Substitutions in a nanobody against a GIY-YIG nuclease family protein

The target is a GIY-YIG nuclease family protein from Cytophagales, or possibly one domain of it: MNRKGDRKKKPGEIEIQMEDVEIILGDDVVHLDKIINIVYCARCEVGYNSTIENYTIYLNKLDDILFVGQCAKCKNQVARYVETGENHSKAEVARHIRTIKKEFKVIKAKKL

The starting nanobody, numbered sequentially along its chain, is: EVQLVESGGGLVQAGGSLRLSCVASGIDSLSDFMAWYRQPPGNERDWVATILKESLYYADSVKGRFTVSRDNAKNTLYLQMNSLEPEDTATYYCWDILKHIWGQGTLVTVSS

A model of the two together, with the target as the first chain:
Amino acid sequence: MNRKGDRKKKPGEIEIQMEDVEIILGDDVVHLDKIINIVYCARCEVGYNSTIENYTIYLNKLDDILFVGQCAKCKNQVARYVETGENHSKAEVARHIRTIKKEFKVIKAKKL
Amino acid sequence: EVQLVESGGGLVQAGGSLRLSCVASGIDSLSDFMAWYRQPPGNERDWVATILKESLYYADSVKGRFTVSRDNAKNTLYLQMNSLEPEDTATYYCWDILKHIWGQGTLVTVSS
């Protein structure tokens, strides 16, 4: 969730919601807690022992999921990639989400 | 083994209507995240419509003519197709997005 005019999107990235992540992951949604709780923070240097919080979620141009947020311990910016674009069925779902967001963005712009 | 089975396809004249059905075989249930795609002869699969829980999305080419719906009591996803045109000729597939399962398809042929 963006609160302060955060990181600019890179080319080909779209912002997605947690519901989209769950759909892309499918059965692997059971690993979501590990994804957000086993994050590397270069500032803390304690291995993969940080939690990402206050994050925004993106789908990048390779159809990978990217969390961008803060380390729960030191508040330094951290990111967590999930390589969904390398899995054929997950990449299919990611492309579908991209299609819907493109079409729906036009429709949502008219909605209150 | 779990499969999605589409039915209701056939030959229809332009201006006509058809209703397609999609059910899961066996004991399994359709997920809350379903879509219809179609593949015209000799072409790639094209998105038609999506239902994500309570939200409905349609491709521009079918808006106002096609309606996706679901009957939870019958565990069935429907695609009501009205005002059919020859360019709607395709094999129609249902897709359980969350379970990453595609159906085998049902052929719709629209003659002029």

All structures here are computed, and every change in binding is a prediction that no measurement has confirmed.

1. Q: What does H100W do in the binder's CDR3?
A: Predicted affinity falls, so the starting design remains the baseline. Histidine forms hydrogen bonds with the target's S89 and the backbone of its I23, while resting against S89, K90 and V93. Tryptophan keeps the packing but drops the hydrogen bonds, which may be the cost in this particular design.

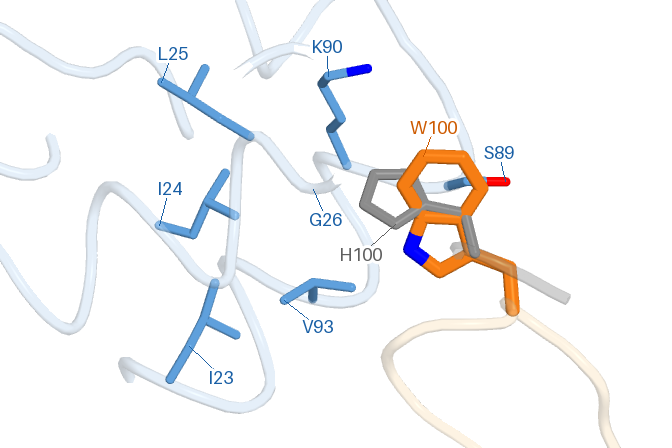
H100W near target I23, S89, K90 and V93, with the old side chain gray, the new one orange and target residues blue. Each close-up shows one of several predicted models, with close polar atoms joined by dashes; the text goes by what most predictions agree on, which may be fewer bonds.

2. Q: How does Y57E fare in CDR2?
A: It gives a predicted loss and is set aside. Tyrosine lies against the target's I100 and F104, whereas glutamate reaches only F104, and the binder's T50 also stops packing against target H96. A charged side chain is probably a poor partner for this hydrophobic patch.

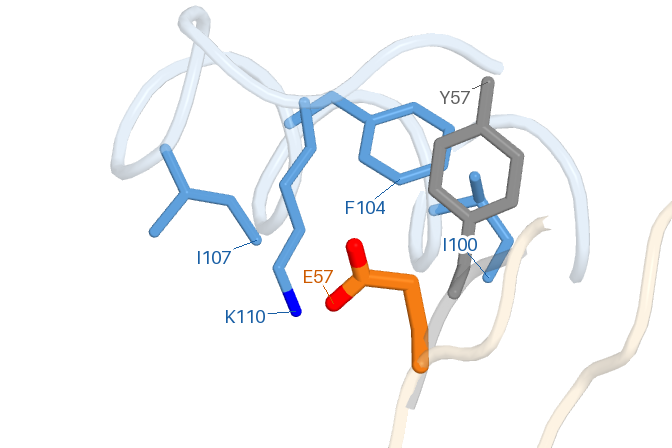
Y57E with target I100, F104, I107 and K110.

3. Q: What about Y57F, which removes only the hydroxyl?
A: Predicted affinity is about level, and the baseline stands. Phenylalanine gives up the target's F104 but stays against its I100, suggesting that the ring matters more than the hydroxyl.

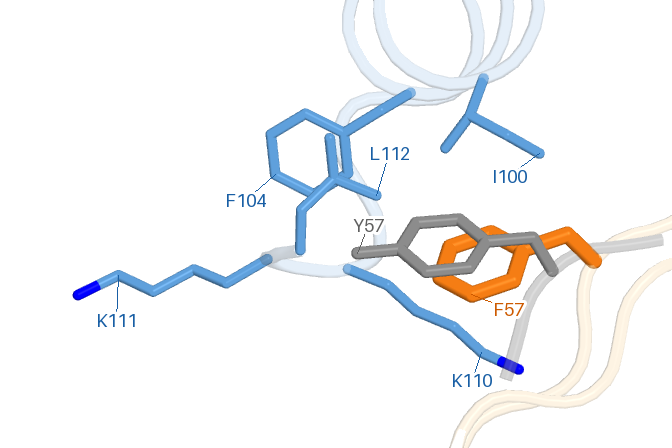
Y57F with target I100, F104 and K110.

4. Q: What follows from W95Q in CDR3?
A: A large predicted loss follows, so tryptophan stays. Its broad ring covers E92, V93 and H96 along a target helix. The glutamine variant cannot be placed with confidence, leaving its contacts unknown, but a smaller, polar side chain plausibly cannot replace that surface.

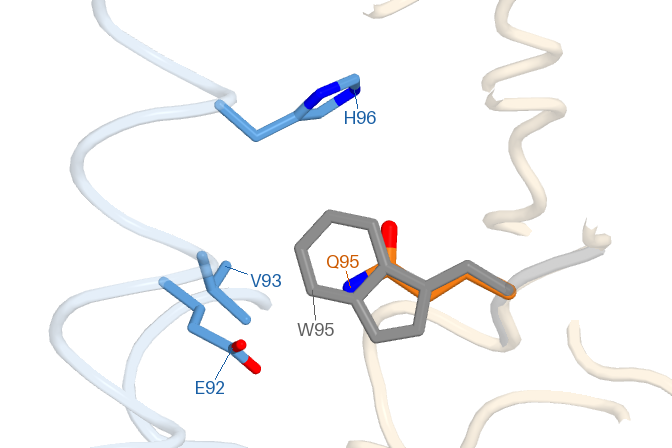
W95Q, laid onto the earlier design's pose, with target E92, V93 and H96.

5. Q: Does F33L, in CDR1, make a difference?
A: Predicted affinity hardly moves, and the baseline keeps phenylalanine. Both side chains rest against the target's I23, so at this stage the contact appears to need hydrophobic bulk more than an aromatic ring.

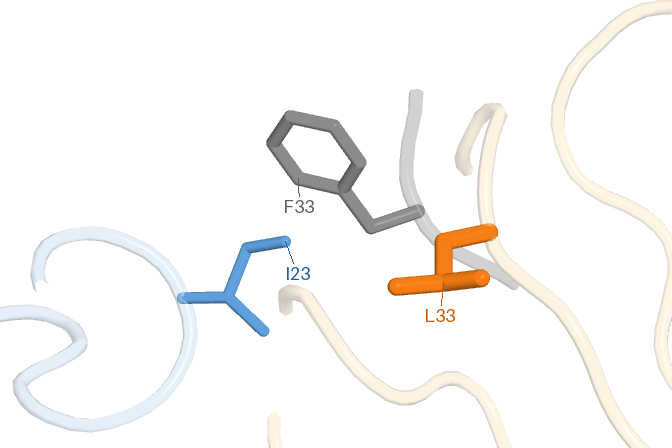
F33L with target I23.

6. Q: What happens with L52I in CDR2?
A: There is no real predicted change, and it is not adopted. Leucine has no lasting contact with the target. Isoleucine only grazes the target's I107, while the binder's Y57 comes away from target I100. Reshaping this hydrophobic side chain seems to offer little.

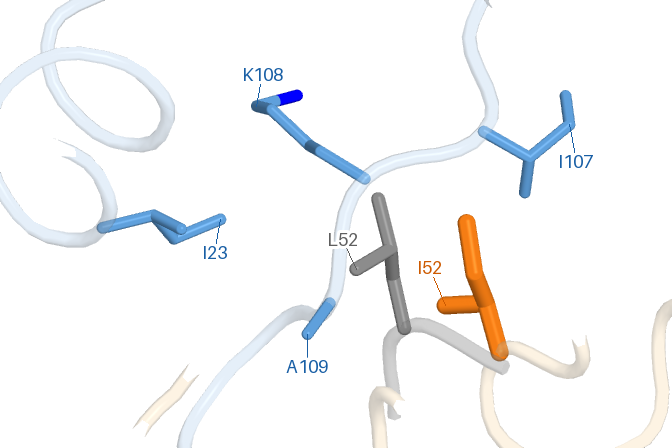
L52I with target I23, I107, K108 and A109.

7. Q: How does the design respond to Y57N?
A: Predicted affinity decreases, and tyrosine is retained. The variant's position on the target is too uncertain to read contacts from. A short, polar amide is presumably ill suited to covering the target's I100 and F104 as the ring does.

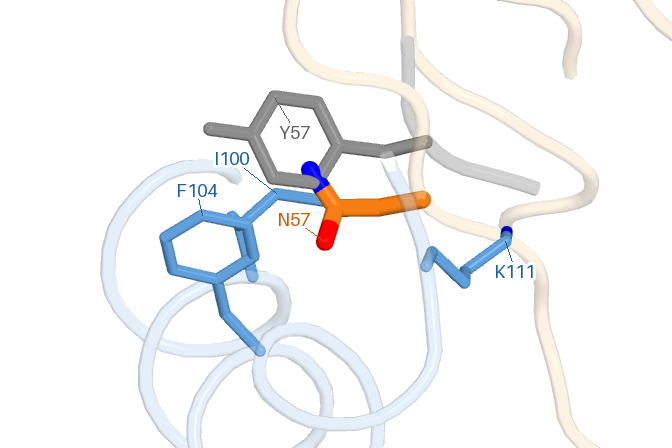
Y57N with target I100, F104 and K111.

8. Q: What does L52R bring to CDR2?
A: It brings a predicted gain and becomes the baseline. Where leucine made no steady contact, arginine forms salt bridges with the target's E19 and D20. The binder's K53 now pairs with E19 too, and its F33 gains contact with target I100. Matching the acidic patch apparently outweighs arginine's closeness to the target's positive K101.

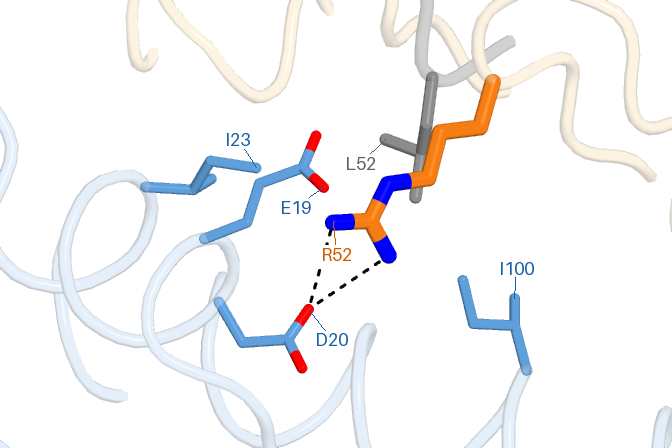
L52R with target E19, D20, I23 and I100.

9. Q: What if the new baseline takes R52Y?
A: Predicted affinity falls, so arginine stays. Tyrosine lies against the target's E19 and hydrogen-bonds to it, but cannot form salt bridges. The binder also shifts, and its T50 and Y57 lose target I100. Positive charge, more than length or polarity, looks like the useful property here.

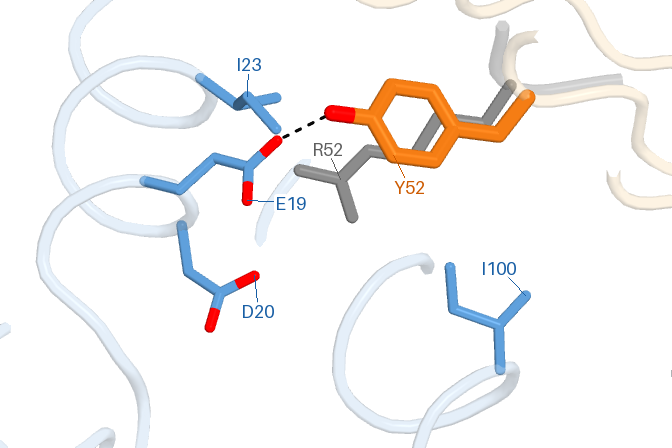
R52Y with target E19, D20, I23 and I100.

10. Q: What is the effect of T50I in CDR2?
A: The predicted loss is large, and the substitution is dropped. Threonine hydrogen-bonds to the target's H96 and packs against H96 and I100; isoleucine keeps only the packing. The binder moves, its F33 losing both of those target residues and its W47 losing H96. The missing hydroxyl and added bulk may together unseat it.

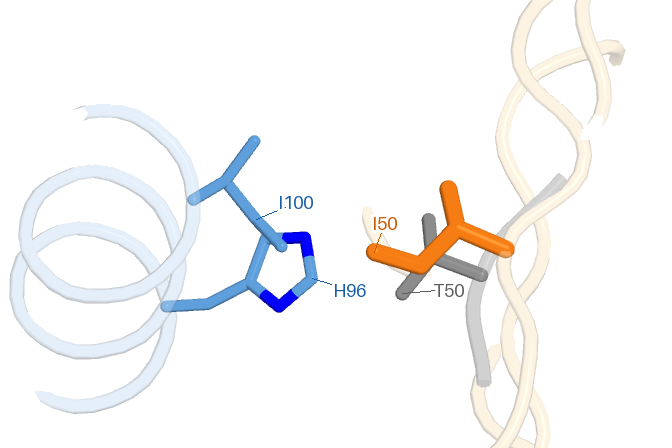
T50I with target H96 and I100.

11. Q: Where does Y57H leave the design?
A: Predicted affinity decreases, leaving the baseline as it is. Histidine touches the target's I100, as tyrosine does, and adds I107, but the binder's F33 loses I100. A smaller, more polar ring may support this hydrophobic cluster less well, despite the extra contact.

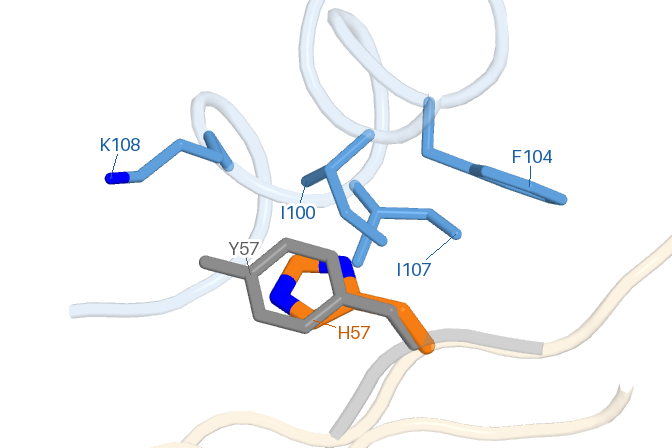
Y57H with target I100, F104, I107 and K108.

12. Q: And what of Y57Q?
A: This is a predicted loss, and it is not kept. Glutamine and tyrosine both pack against the target's I100, so the contacts alone do not explain the result. It does fit the apparent preference for a large, mostly nonpolar ring.

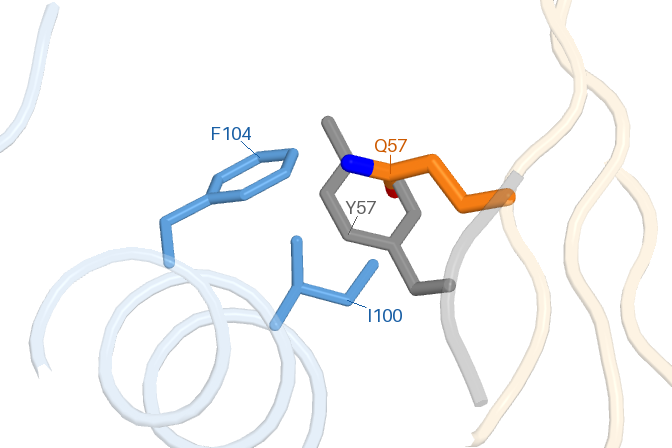
Y57Q with target I100 and F104.

13. Q: How does K53R, in CDR2, compare with the baseline?
A: Predicted affinity is much the same, and lysine remains. Either residue makes a salt bridge with the target's E19, suggesting that either positive group will serve.

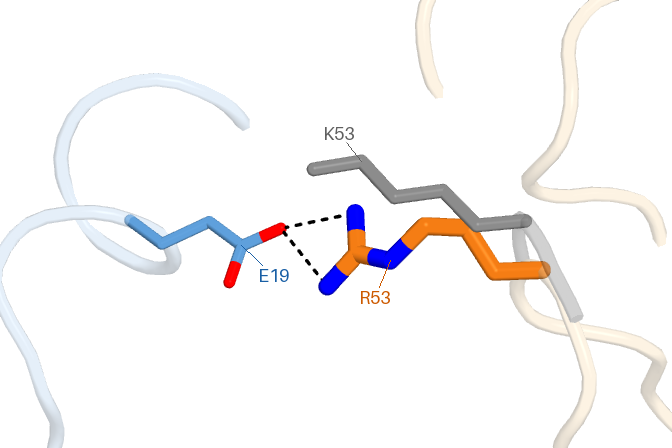
K53R with target E19.

14. Q: What comes of T50S?
A: Predicted affinity falls, so threonine is kept. Serine preserves the hydrogen bond to the target's H96 but, lacking a methyl group, no longer packs against H96 or I100. Read alongside T50I, this suggests that the position needs both the hydroxyl and a compact nonpolar surface.

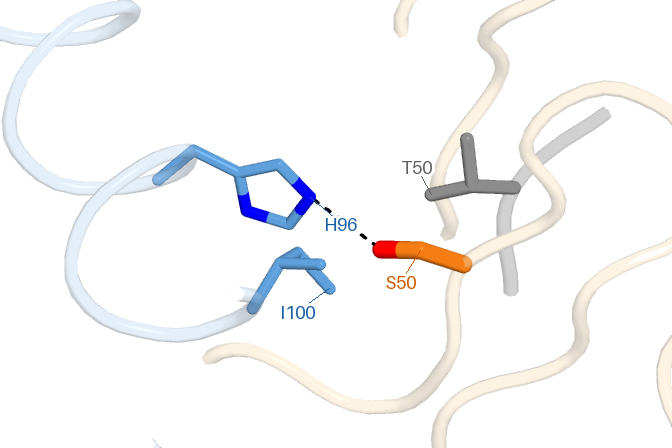
T50S with target H96 and I100.

15. Q: How does Y57E behave now that the baseline carries L52R?
A: It causes a large predicted loss and is rejected. Tyrosine's hold on the target's I100 gives way to no stable contact at all. The binder's F33 also loses target H96 and I100, and its T50 stops packing against H96. The ring probably helps seat these neighbors, which glutamate cannot do.

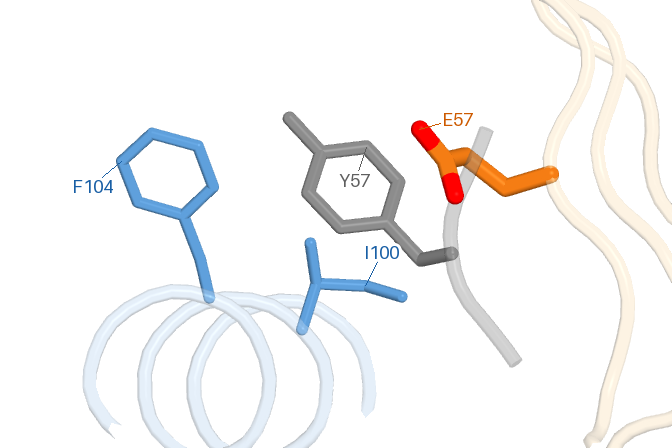
Y57E with target I100 and F104.

16. Q: How does H100W behave on this same baseline?
A: Predicted affinity is roughly unchanged, and histidine stays. Tryptophan again gives up the hydrogen bonds to the target's S89 and I23 backbone, but now adds packing against G26 and S89 while keeping K90 and V93. That wider contact may compensate. Compared with trial 1, this shows that a substitution's predicted cost can depend on the rest of the binder.

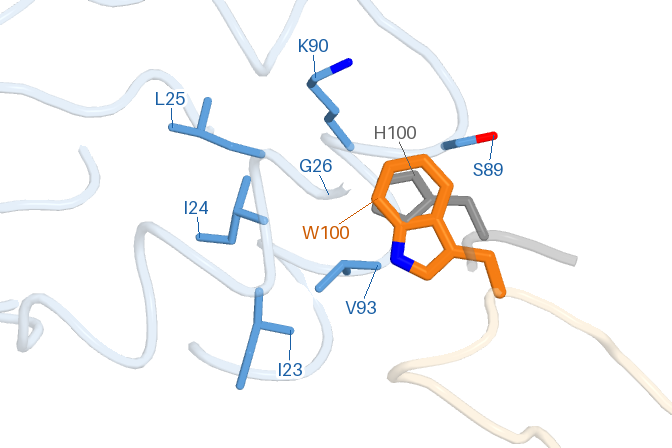
H100W with target I23, G26, S89, K90 and V93.

17. Q: What does I97V do in the binder's CDR3?
A: Predicted affinity rises, and valine joins L52R in the baseline. Both side chains sit against the target's V93 and H96, so the contacts offer no explanation. Valine, one carbon smaller, may simply fit more comfortably against the helix.

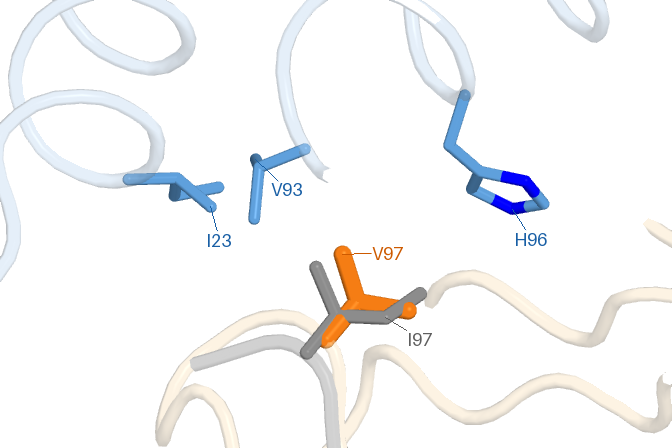
I97V with target I23, V93 and H96.

18. Q: What happens next door with L98R?
A: Predicted affinity increases, and the substitution is carried forward. Leucine only brushes the target's I23, whereas arginine packs against it and forms a salt bridge with E19. Its long side chain likely suits a hydrophobic residue beside an acidic one, enough to offset the binder's D32 now lying near the like-charged E19.

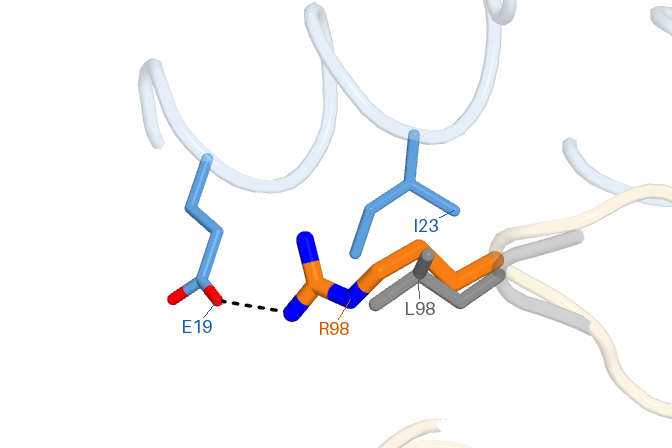
L98R with target E19 and I23.

The best design overall is L52R+I97V+L98R, a large predicted gain over the start, with a confidently modelled interface: EVQLVESGGGLVQAGGSLRLSCVASGIDSLSDFMAWYRQPPGNERDWVATIRKESLYYADSVKGRFTVSRDNAKNTLYLQMNSLEPEDTATYYCWDVRKHIWGQGTLVTVSS

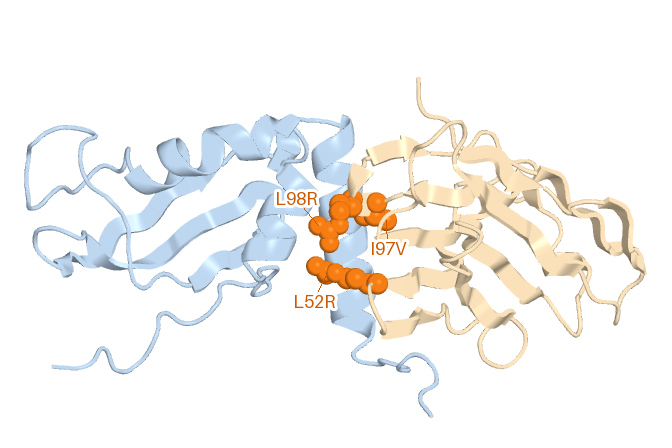
The whole final complex, with the target pale blue, the binder pale orange and the side chains that differ from the start as orange spheres.

What the predictions favor for this target is close packing along its helix from S89 to E103, together with positive charge facing E19 and D20. On the helix, the binder's W95 covers E92, V93 and H96, and a compact valine at binder position 97 is preferred to isoleucine. Binder position 50 favors threonine, which both hydrogen-bonds to target H96 and packs against H96 and I100. Position 57 favors tyrosine against target I100, with phenylalanine comparable in the starting design. The binder's F33 bridges from this helix to target I23.

At the acidic patch, the predictions favor arginine at binder positions 52 and 98 and either lysine or arginine at 53. In the final model, R52 pairs with the target's D20, while K53 and R98 pair with E19. Histidine at binder position 100 is the safer choice, since tryptophan at best matches it.

The final model also places the framework residues Y37, W47 and W102 against the target helix, and joins the binder's E54 and L56 to the target's A109 and I107 through backbone hydrogen bonds. None of these binder positions is varied, so their importance is untested, as is any cost of the binder's D32 and D60 lying near the target's E19 and E103.

The predictions argue against acidic or small polar residues at binder position 57, glutamine in place of W95, losing either the hydroxyl or the methyl of T50, and giving up the positive charge at position 52.